The target is a DUF4817 domain-containing protein from Araneoidea, a group of spiders, and the sequence here may be just one domain of it. The site is a mostly helical surface mixing hydrophobic and polar side chains.

Target sequence: MWTPQQKAQCVSWFIETKSDTQVQRNFRTNFQRDPPSRPSIRAWHTSFMSTGSVLHKSGAGRPSTSPENVERIRP

The binder is a nanobody, starting from this sequence: QVQLQESGGGLVAAGGSLRLSCAASGNTSFLRISGWYRQAPGKERELVASILVDGRTDYADSVKGRFTISRDNAKNTVYLAMASLKPEDTAVYYCAAGLILDPDVDLMSSDGYVYWGQGTQVTVSS

Backbone model:
Amino acid sequence: MWTPQQKAQCVSWFIETKSDTQVQRNFRTNFQRDPPSRPSIRAWHTSFMSTGSVLHKSGAGRPSTSPENVERIRP
Amino acid sequence: QVQLQESGGGLVAAGGSLRLSCAASGNTSFLRISGWYRQAPGKERELVASILVDGRTDYADSVKGRFTISRDNAKNTVYLAMASLKPEDTAVYYCAAGLILDPDVDLMSSDGYVYWGQGTQVTVSS
Repeated sequence: MWTPQQKAQCVSWFIETKSDTQVQRNFRTNFQRDPPSRPSIRAWHTSFMSTGSVLHKSGAGRPSTSPENVERIRP
Repeated sequence: QVQLQESGGGLVAAGGSLRLSCAASGNTSFLRISGWYRQAPGKERELVASILVDGRTDYADSVKGRFTISRDNAKNTVYLAMASLKPEDTAVYYCAAGLILDPDVDLMSSDGYVYWGQGTQVTVSS
């Protein structure tokens, strides 16, 4: 299980380096453990870019989809 | 690369005031929260004030009403105005900044702080 602090650090490194592989190297050096997968790092960054902007936005688009709602969402 | 530089620490008499500054350099546009920590000798580092990118602030109970955190976006600088200083406020003060990954943010959480300054000493004499 990845801690919020570990995820925040990975996202920050990805923003700085633009490289999921460099994030993995930094993680190993900083935390002394096997890093998250490259897809996980990219997914966390994508989620942050969406979630971080929510602080200033409301109601502009369609409601977000949940995993159970994906097959039932109509365009 | 984000770097944080504190200034404004020093020696002040009890009842006095100081203003700390934290200048940020590098690509800071993704940062969402800033804060001030302090660490007195023999004590654990504690968060005393935080400010969110939307302007919300929060404080430790021990400093409420005496300390004010603020941000000047044009200067990329966060301030801590400290008034009515007490000897127990003596500590090294650290600026910190980071991200918010959970929109239901606890402003006094330390989970998202990933950048740190070098610290500035504040000494309050009686």

Numbering runs sequentially along each chain, without an antibody numbering scheme. All structures and effects on binding here come from computation, not experiment. Each trial is compared with the parent sequence, the best design up to that point.

In trial 1, what does Phe30Ile+Leu99Ile do to binding? The binder's Phe30, in CDR1, rests against the target's Ser12, Ile15 and Phe48, while Leu99, in CDR3, meets Ala8, Val11 and Phe48.

Result: It weakens predicted binding, leaving no reliable pose. Isoleucine is hydrophobic too, but branches nearer the backbone and may fit poorly at either position.

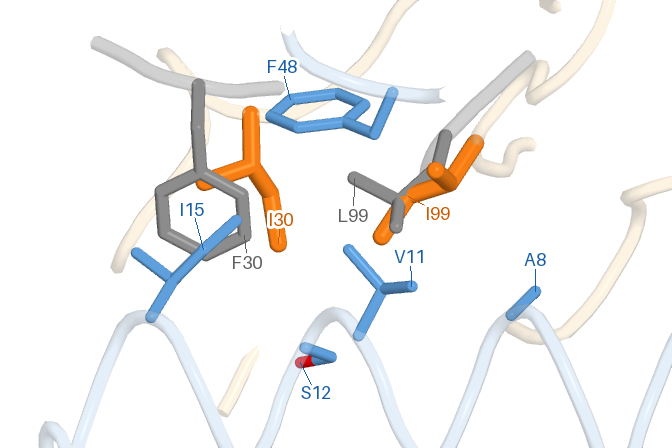
Phe30Ile+Leu99Ile near the target's Val11, Ile15 and Phe48, with old side chains gray, new ones orange and target residues blue. The close-ups each come from a single predicted structure, whose polar contacts are dashed; the text goes by what most predictions agree on, which may be fewer bonds.

In trial 2, what is the consequence of Arg32Leu+Tyr115Gln? Arg32 lies against the target's Phe48 and hydrogen-bonds to the Gly52 backbone; Tyr115 touches Ser12 and hydrogen-bonds to Glu16.

Result: Reduced predicted binding, with an uncertain pose. Leucine's side chain cannot hydrogen-bond and glutamine lacks tyrosine's ring, so either could be responsible.

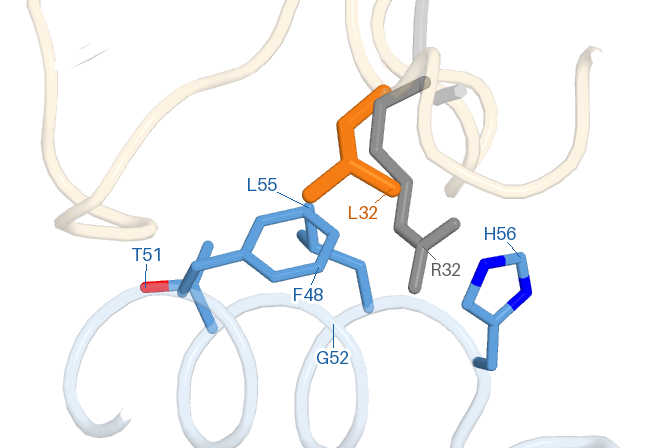
Arg32Leu near the target's Phe48, Thr51 and Gly52.

Would trial 3, Val114Ile, make the binder better? Val114, in CDR3, sits against the target's Ala8 and Gln9.

Result: Probably not; it looks worse in the prediction. No dependable pose shows why one extra carbon hurts in this parent.

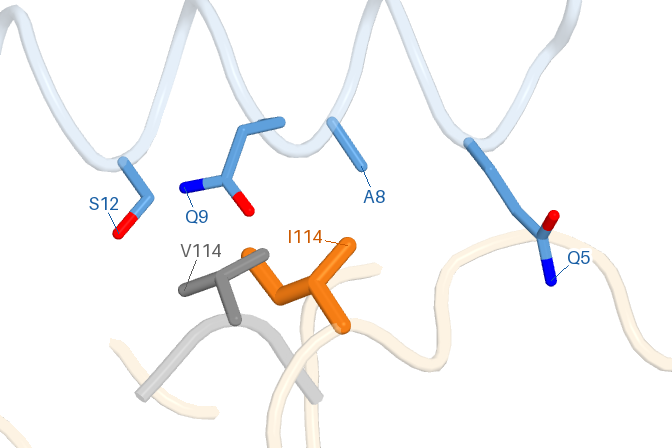
Val114Ile beside the target's Gln5, Ala8 and Gln9.

After trial 4, Leu99Ser+Leu101Tyr, how well does the nanobody bind? Both leucines contact the target's Ala8 and Phe48, with Leu99 also reaching Val11 and Leu101 reaching Lys7.

Result: Far less well, by prediction, and its placement is unclear. Serine may leave a hydrophobic patch uncovered, and tyrosine may crowd it.

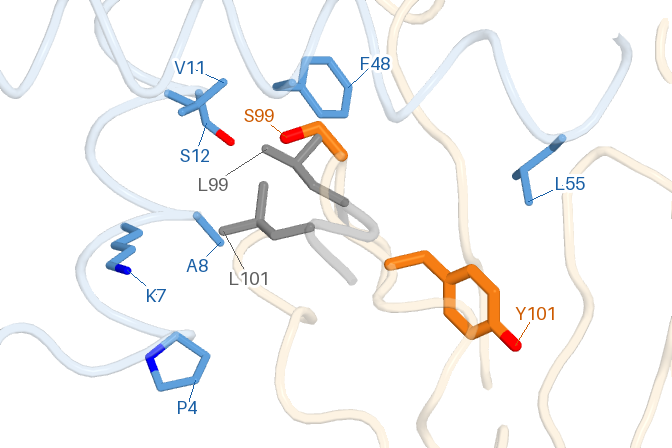
Leu99Ser+Leu101Tyr laid onto the parent's pose, near the target's Lys7, Ala8, Val11 and Phe48.

Does trial 5, Arg56Pro+Tyr113Asp, lose or gain affinity? Arg56, in CDR2, has no lasting target contact, and Tyr113, in CDR3, only grazes Gln5.

Result: It loses much predicted affinity and has no settled pose. The sparse contacts do not explain this; altered loop shape might.

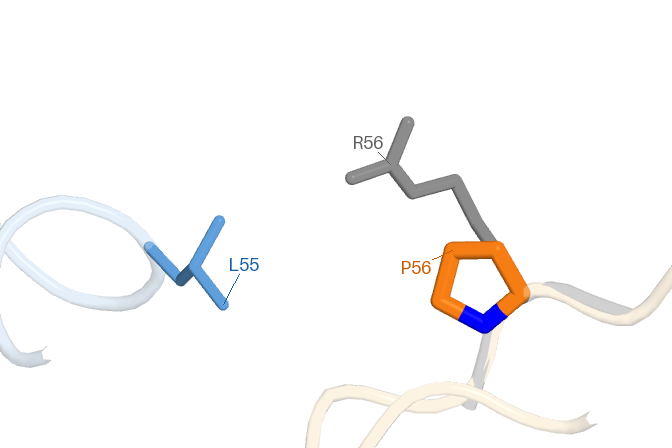
Arg56Pro laid onto the parent's pose, near the target's Leu55.

In trial 6, what does Phe30Val+Val53Leu+Leu101Trp do to binding? Phe30 and Leu101 both lean on the target's Phe48 and nearby residues, while Val53, in CDR2, brushes His56.

Result: It greatly weakens predicted binding, and the pose is doubtful. Valine may be too small or tryptophan too bulky, but the three effects cannot be separated.

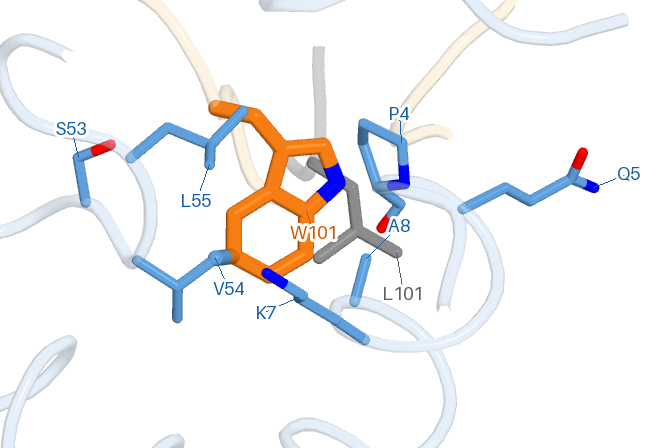
Leu101Trp near the target's Lys7, Ala8 and Val54.

In trial 7, what follows from Phe30His+Arg32His+Val114Ile? Phe30 covers the target's Ser12, Ile15 and Phe48, Arg32 engages Phe48 and Gly52, and Val114 meets Ala8 and Gln9.

Result: Enhanced predicted binding, and this becomes the parent sequence. His30 keeps Ile15 and Phe48, His32 contacts Phe48, Thr51 and Leu55, and Ile114 adds Gln5. Elsewhere, the binder's Val53 and Asp54 gain Leu55 and Ile100 gains Thr51, while Leu101 loses Ala8 and Tyr115 stops packing against Ser12 and Glu16. Since Val114Ile alone was worse, the histidines probably matter, perhaps by seating compact rings around Phe48.

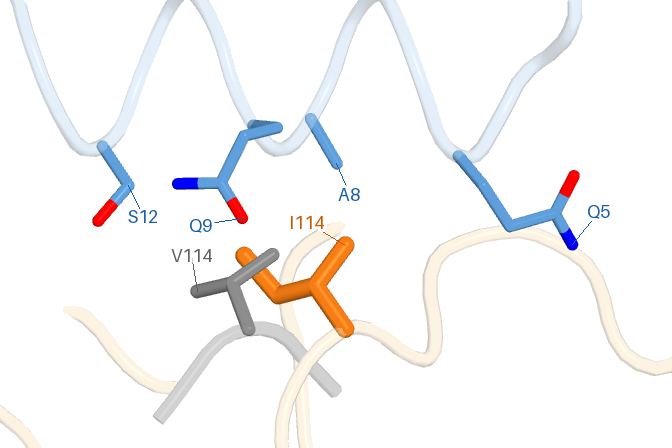
Val114Ile beside the target's Gln5, Ala8, Gln9 and Ser12.

Would trial 8, Ile100Gly, improve the binder? Ile100, in CDR3, nestles against the target's Thr51 and Leu55.

Result: Probably not; the prediction is far worse, with no trustworthy pose. Glycine removes the hydrophobic side chain and may also loosen the loop.

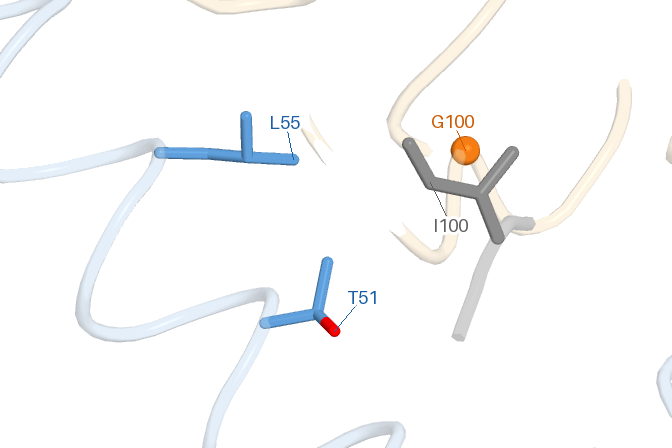
Ile100Gly laid onto the parent's pose, near the target's Thr51 and Leu55.

After trial 9, Thr28Leu+Asp54Asn, how well does the nanobody bind? Thr28, in CDR1, makes no consistent target contact, and Asp54, in CDR2, touches Leu55 and Ser58.

Result: Better, by prediction, so both replacements join the parent sequence. Leu28 still lacks a regular contact, and Asn54 keeps only Leu55. A neutral amide may suit that hydrophobic neighbour better than a charge, though neither replacement is tested alone.

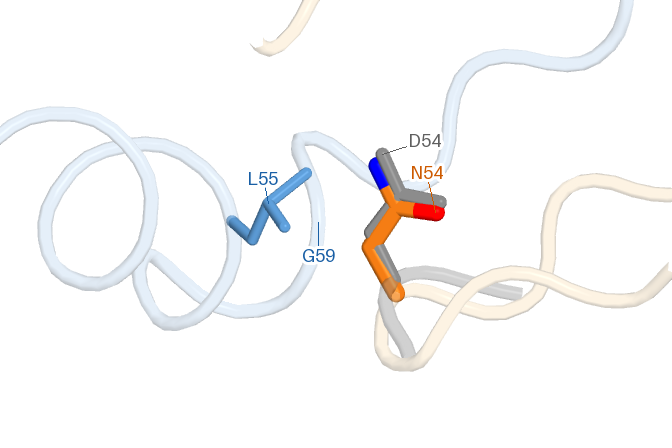
Asp54Asn near the target's Leu55 and Gly59, with the old binder laid onto the new pose.

Does trial 10, Gly112Pro, lose or gain affinity? Gly112, in CDR3, skims the target's Pro4, Gln5 and Ala8.

Result: It gains much predicted affinity and is carried forward. Pro112 touches the same residues just as lightly, and the binder's Asp111 loses its packing against Pro4. Contacts do not explain the gain; proline may stiffen the loop in a favorable shape.

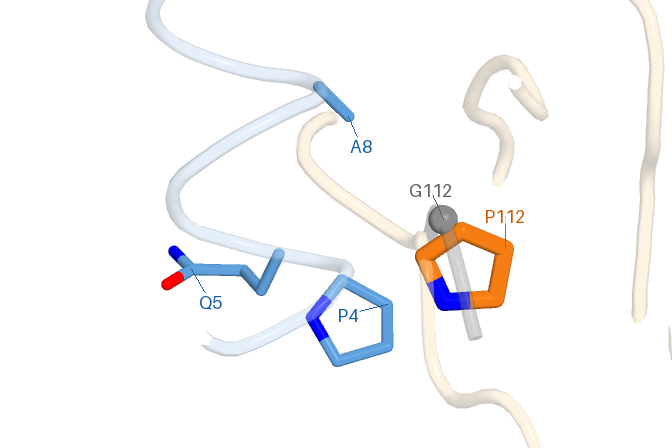
Gly112Pro beside the target's Pro4, Gln5 and Ala8.

In trial 11, what does Leu99Asn do to binding? Leu99 occupies the patch formed by the target's Ala8, Val11 and Phe48.

Result: It sharply weakens predicted binding, leaving the pose unresolved. Asparagine is close to leucine in size, but these nonpolar side chains likely leave its amide without hydrogen-bond partners.

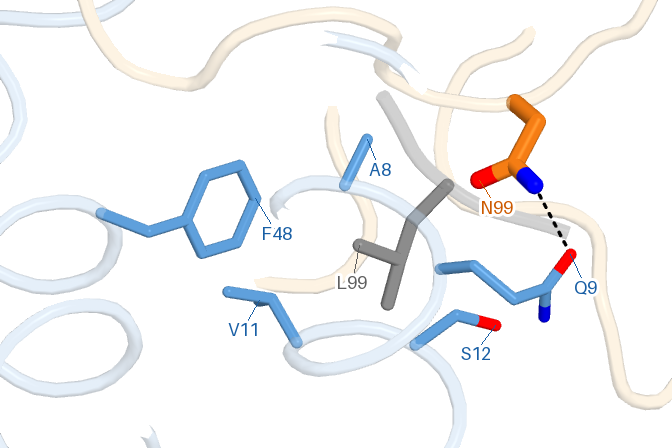
Leu99Asn near the target's Ala8, Val11 and Phe48.

In trial 12, what is the effect of Asp111Gly+Tyr113His? Asp111 lightly touches the target's Pro4 and Gln5, and Tyr113 grazes Gln5.

Result: Greatly reduced predicted binding. Both new residues brush Gln5, and so small a change in contacts does not account for the loss.

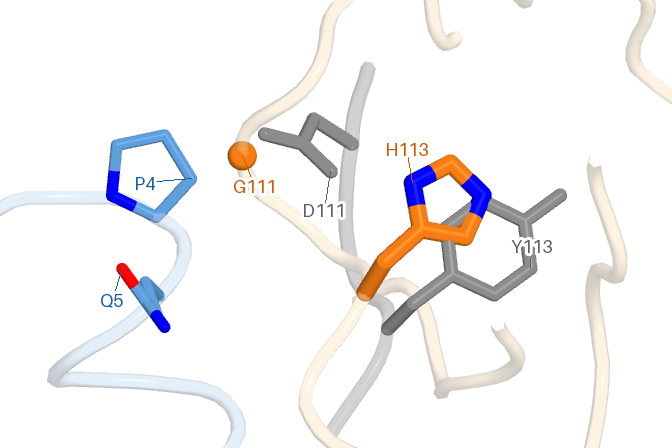
Asp111Gly+Tyr113His beside the target's Pro4 and Gln5.

Would trial 13, Tyr113His alone, make the binder better? Tyr113 has just that faint contact with the target's Gln5.

Result: Probably not; it is predicted to be far worse, with an uncertain pose. This replacement could suffice to explain trial 12. Tyrosine may support CDR3's shape in a way that histidine, and perhaps aspartate, cannot.

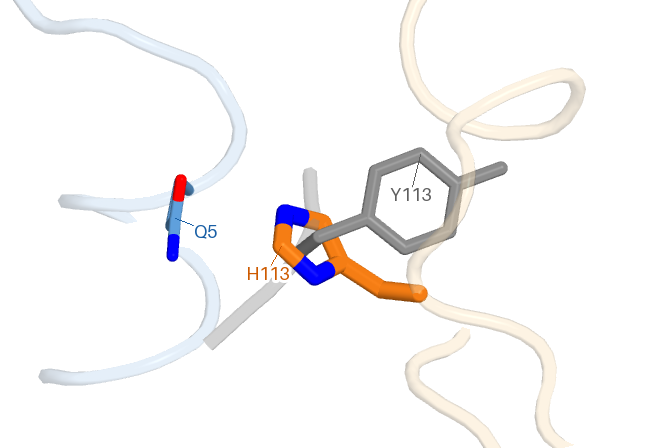
Tyr113His beside the target's Gln5.

After trial 14, Arg56Leu+Leu101Asp+Tyr115Thr, how well does the nanobody bind? Arg56 now grazes the target's Arg62, and Tyr115 hydrogen-bonds to Ser12. Leu101 lies against Lys7, Trp44 and Phe48, with a backbone hydrogen bond to Thr51.

Result: Far less well, by prediction, and no clear pose emerges. Burying aspartate beside aromatic rings is a plausible cost, though the other replacements may contribute.

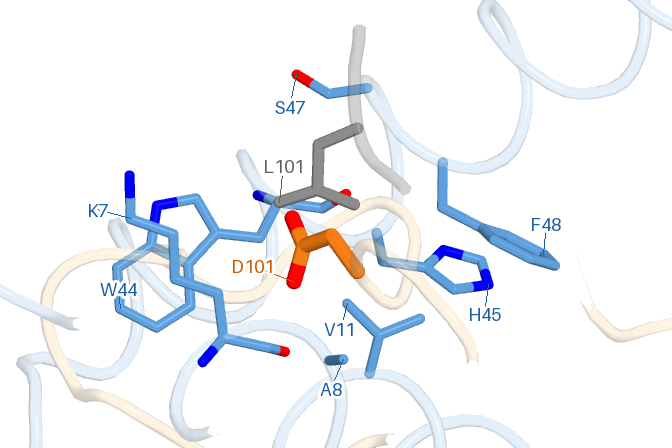
Leu101Asp laid onto the parent's pose, near the target's Lys7, Trp44 and Phe48.

Does trial 15, Leu101Val, lose or gain affinity? Leu101 spans the target's Lys7, Trp44 and Phe48, its backbone bonded to Thr51.

Result: It loses much predicted affinity. The pose shifts, and Val101 touches Lys7 and Val11 instead. The binder's Leu99 gains Ser12, but His30 loses Phe48, Pro103 loses Val54, and Asp102 loses its backbone hydrogen bond to Thr51. Valine seems too short to reach the aromatic rings.

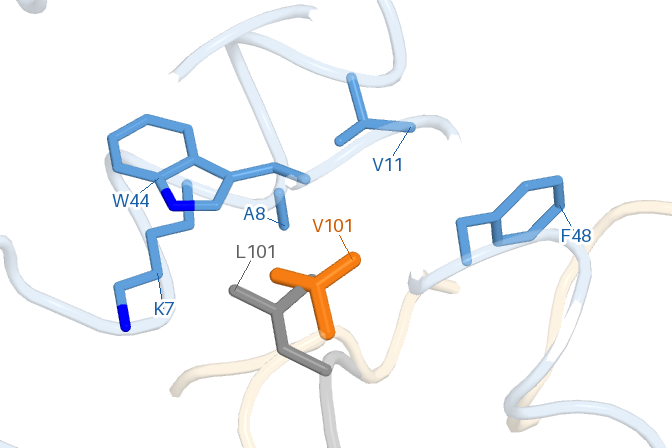
Leu101Val near the target's Lys7, Val11, Trp44 and Phe48, with the old binder laid onto the new pose.

In trial 16, what does Asp111Tyr+Ile114Val do to binding? Asp111 skims the target's Pro4 and Gln5, while Ile114 rests on Gln5, Ala8 and Gln9.

Result: It greatly weakens predicted binding, with no reliable pose. Tyrosine may crowd the loop, or valine may now cover too little of the helix.

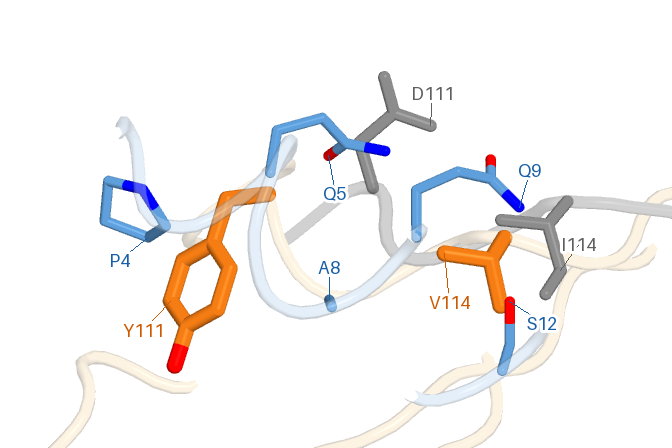
Asp111Tyr+Ile114Val near the target's Pro4, Gln5, Ala8 and Gln9.

The best design is that of trial 10, carrying Thr28Leu+Phe30His+Arg32His+Asp54Asn+Gly112Pro+Val114Ile. It is predicted to bind far better than the start, through a confidently modelled interface.

Final sequence: QVQLQESGGGLVAAGGSLRLSCAASGNLSHLHISGWYRQAPGKERELVASILVNGRTDYADSVKGRFTISRDNAKNTVYLAMASLKPEDTAVYYCAAGLILDPDVDLMSSDPYIYWGQGTQVTVSS

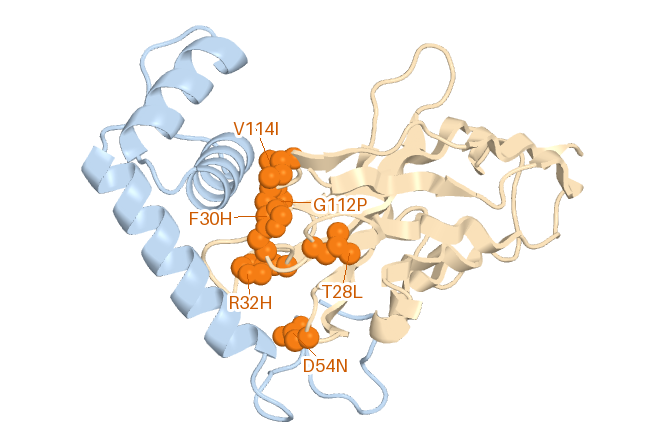
The final complex, with the target pale blue, the binder pale orange and side chains differing from the start as orange spheres.

The predictions favor surrounding the target's Phe48 with the binder's His30, His32, Leu99 and Leu101, and covering Leu55 with His32, Val53, Asn54 and Ile100. Positions 99 to 101 prefer well-fitting aliphatic side chains, while the backbone at 101 and 102 hydrogen-bonds to Thr51. Ile114, favored in company with the histidines, lies along the helix bearing Ala8, and Tyr115 hydrogen-bonds to Ser12. Pro112 and Tyr113 matter despite their faint contacts, probably through loop shape. The predictions argue against a polar residue at 99, glycine at 100, a shorter side chain at 101 and replacing Tyr113, and, less certainly, against large rings or a negative charge at 101.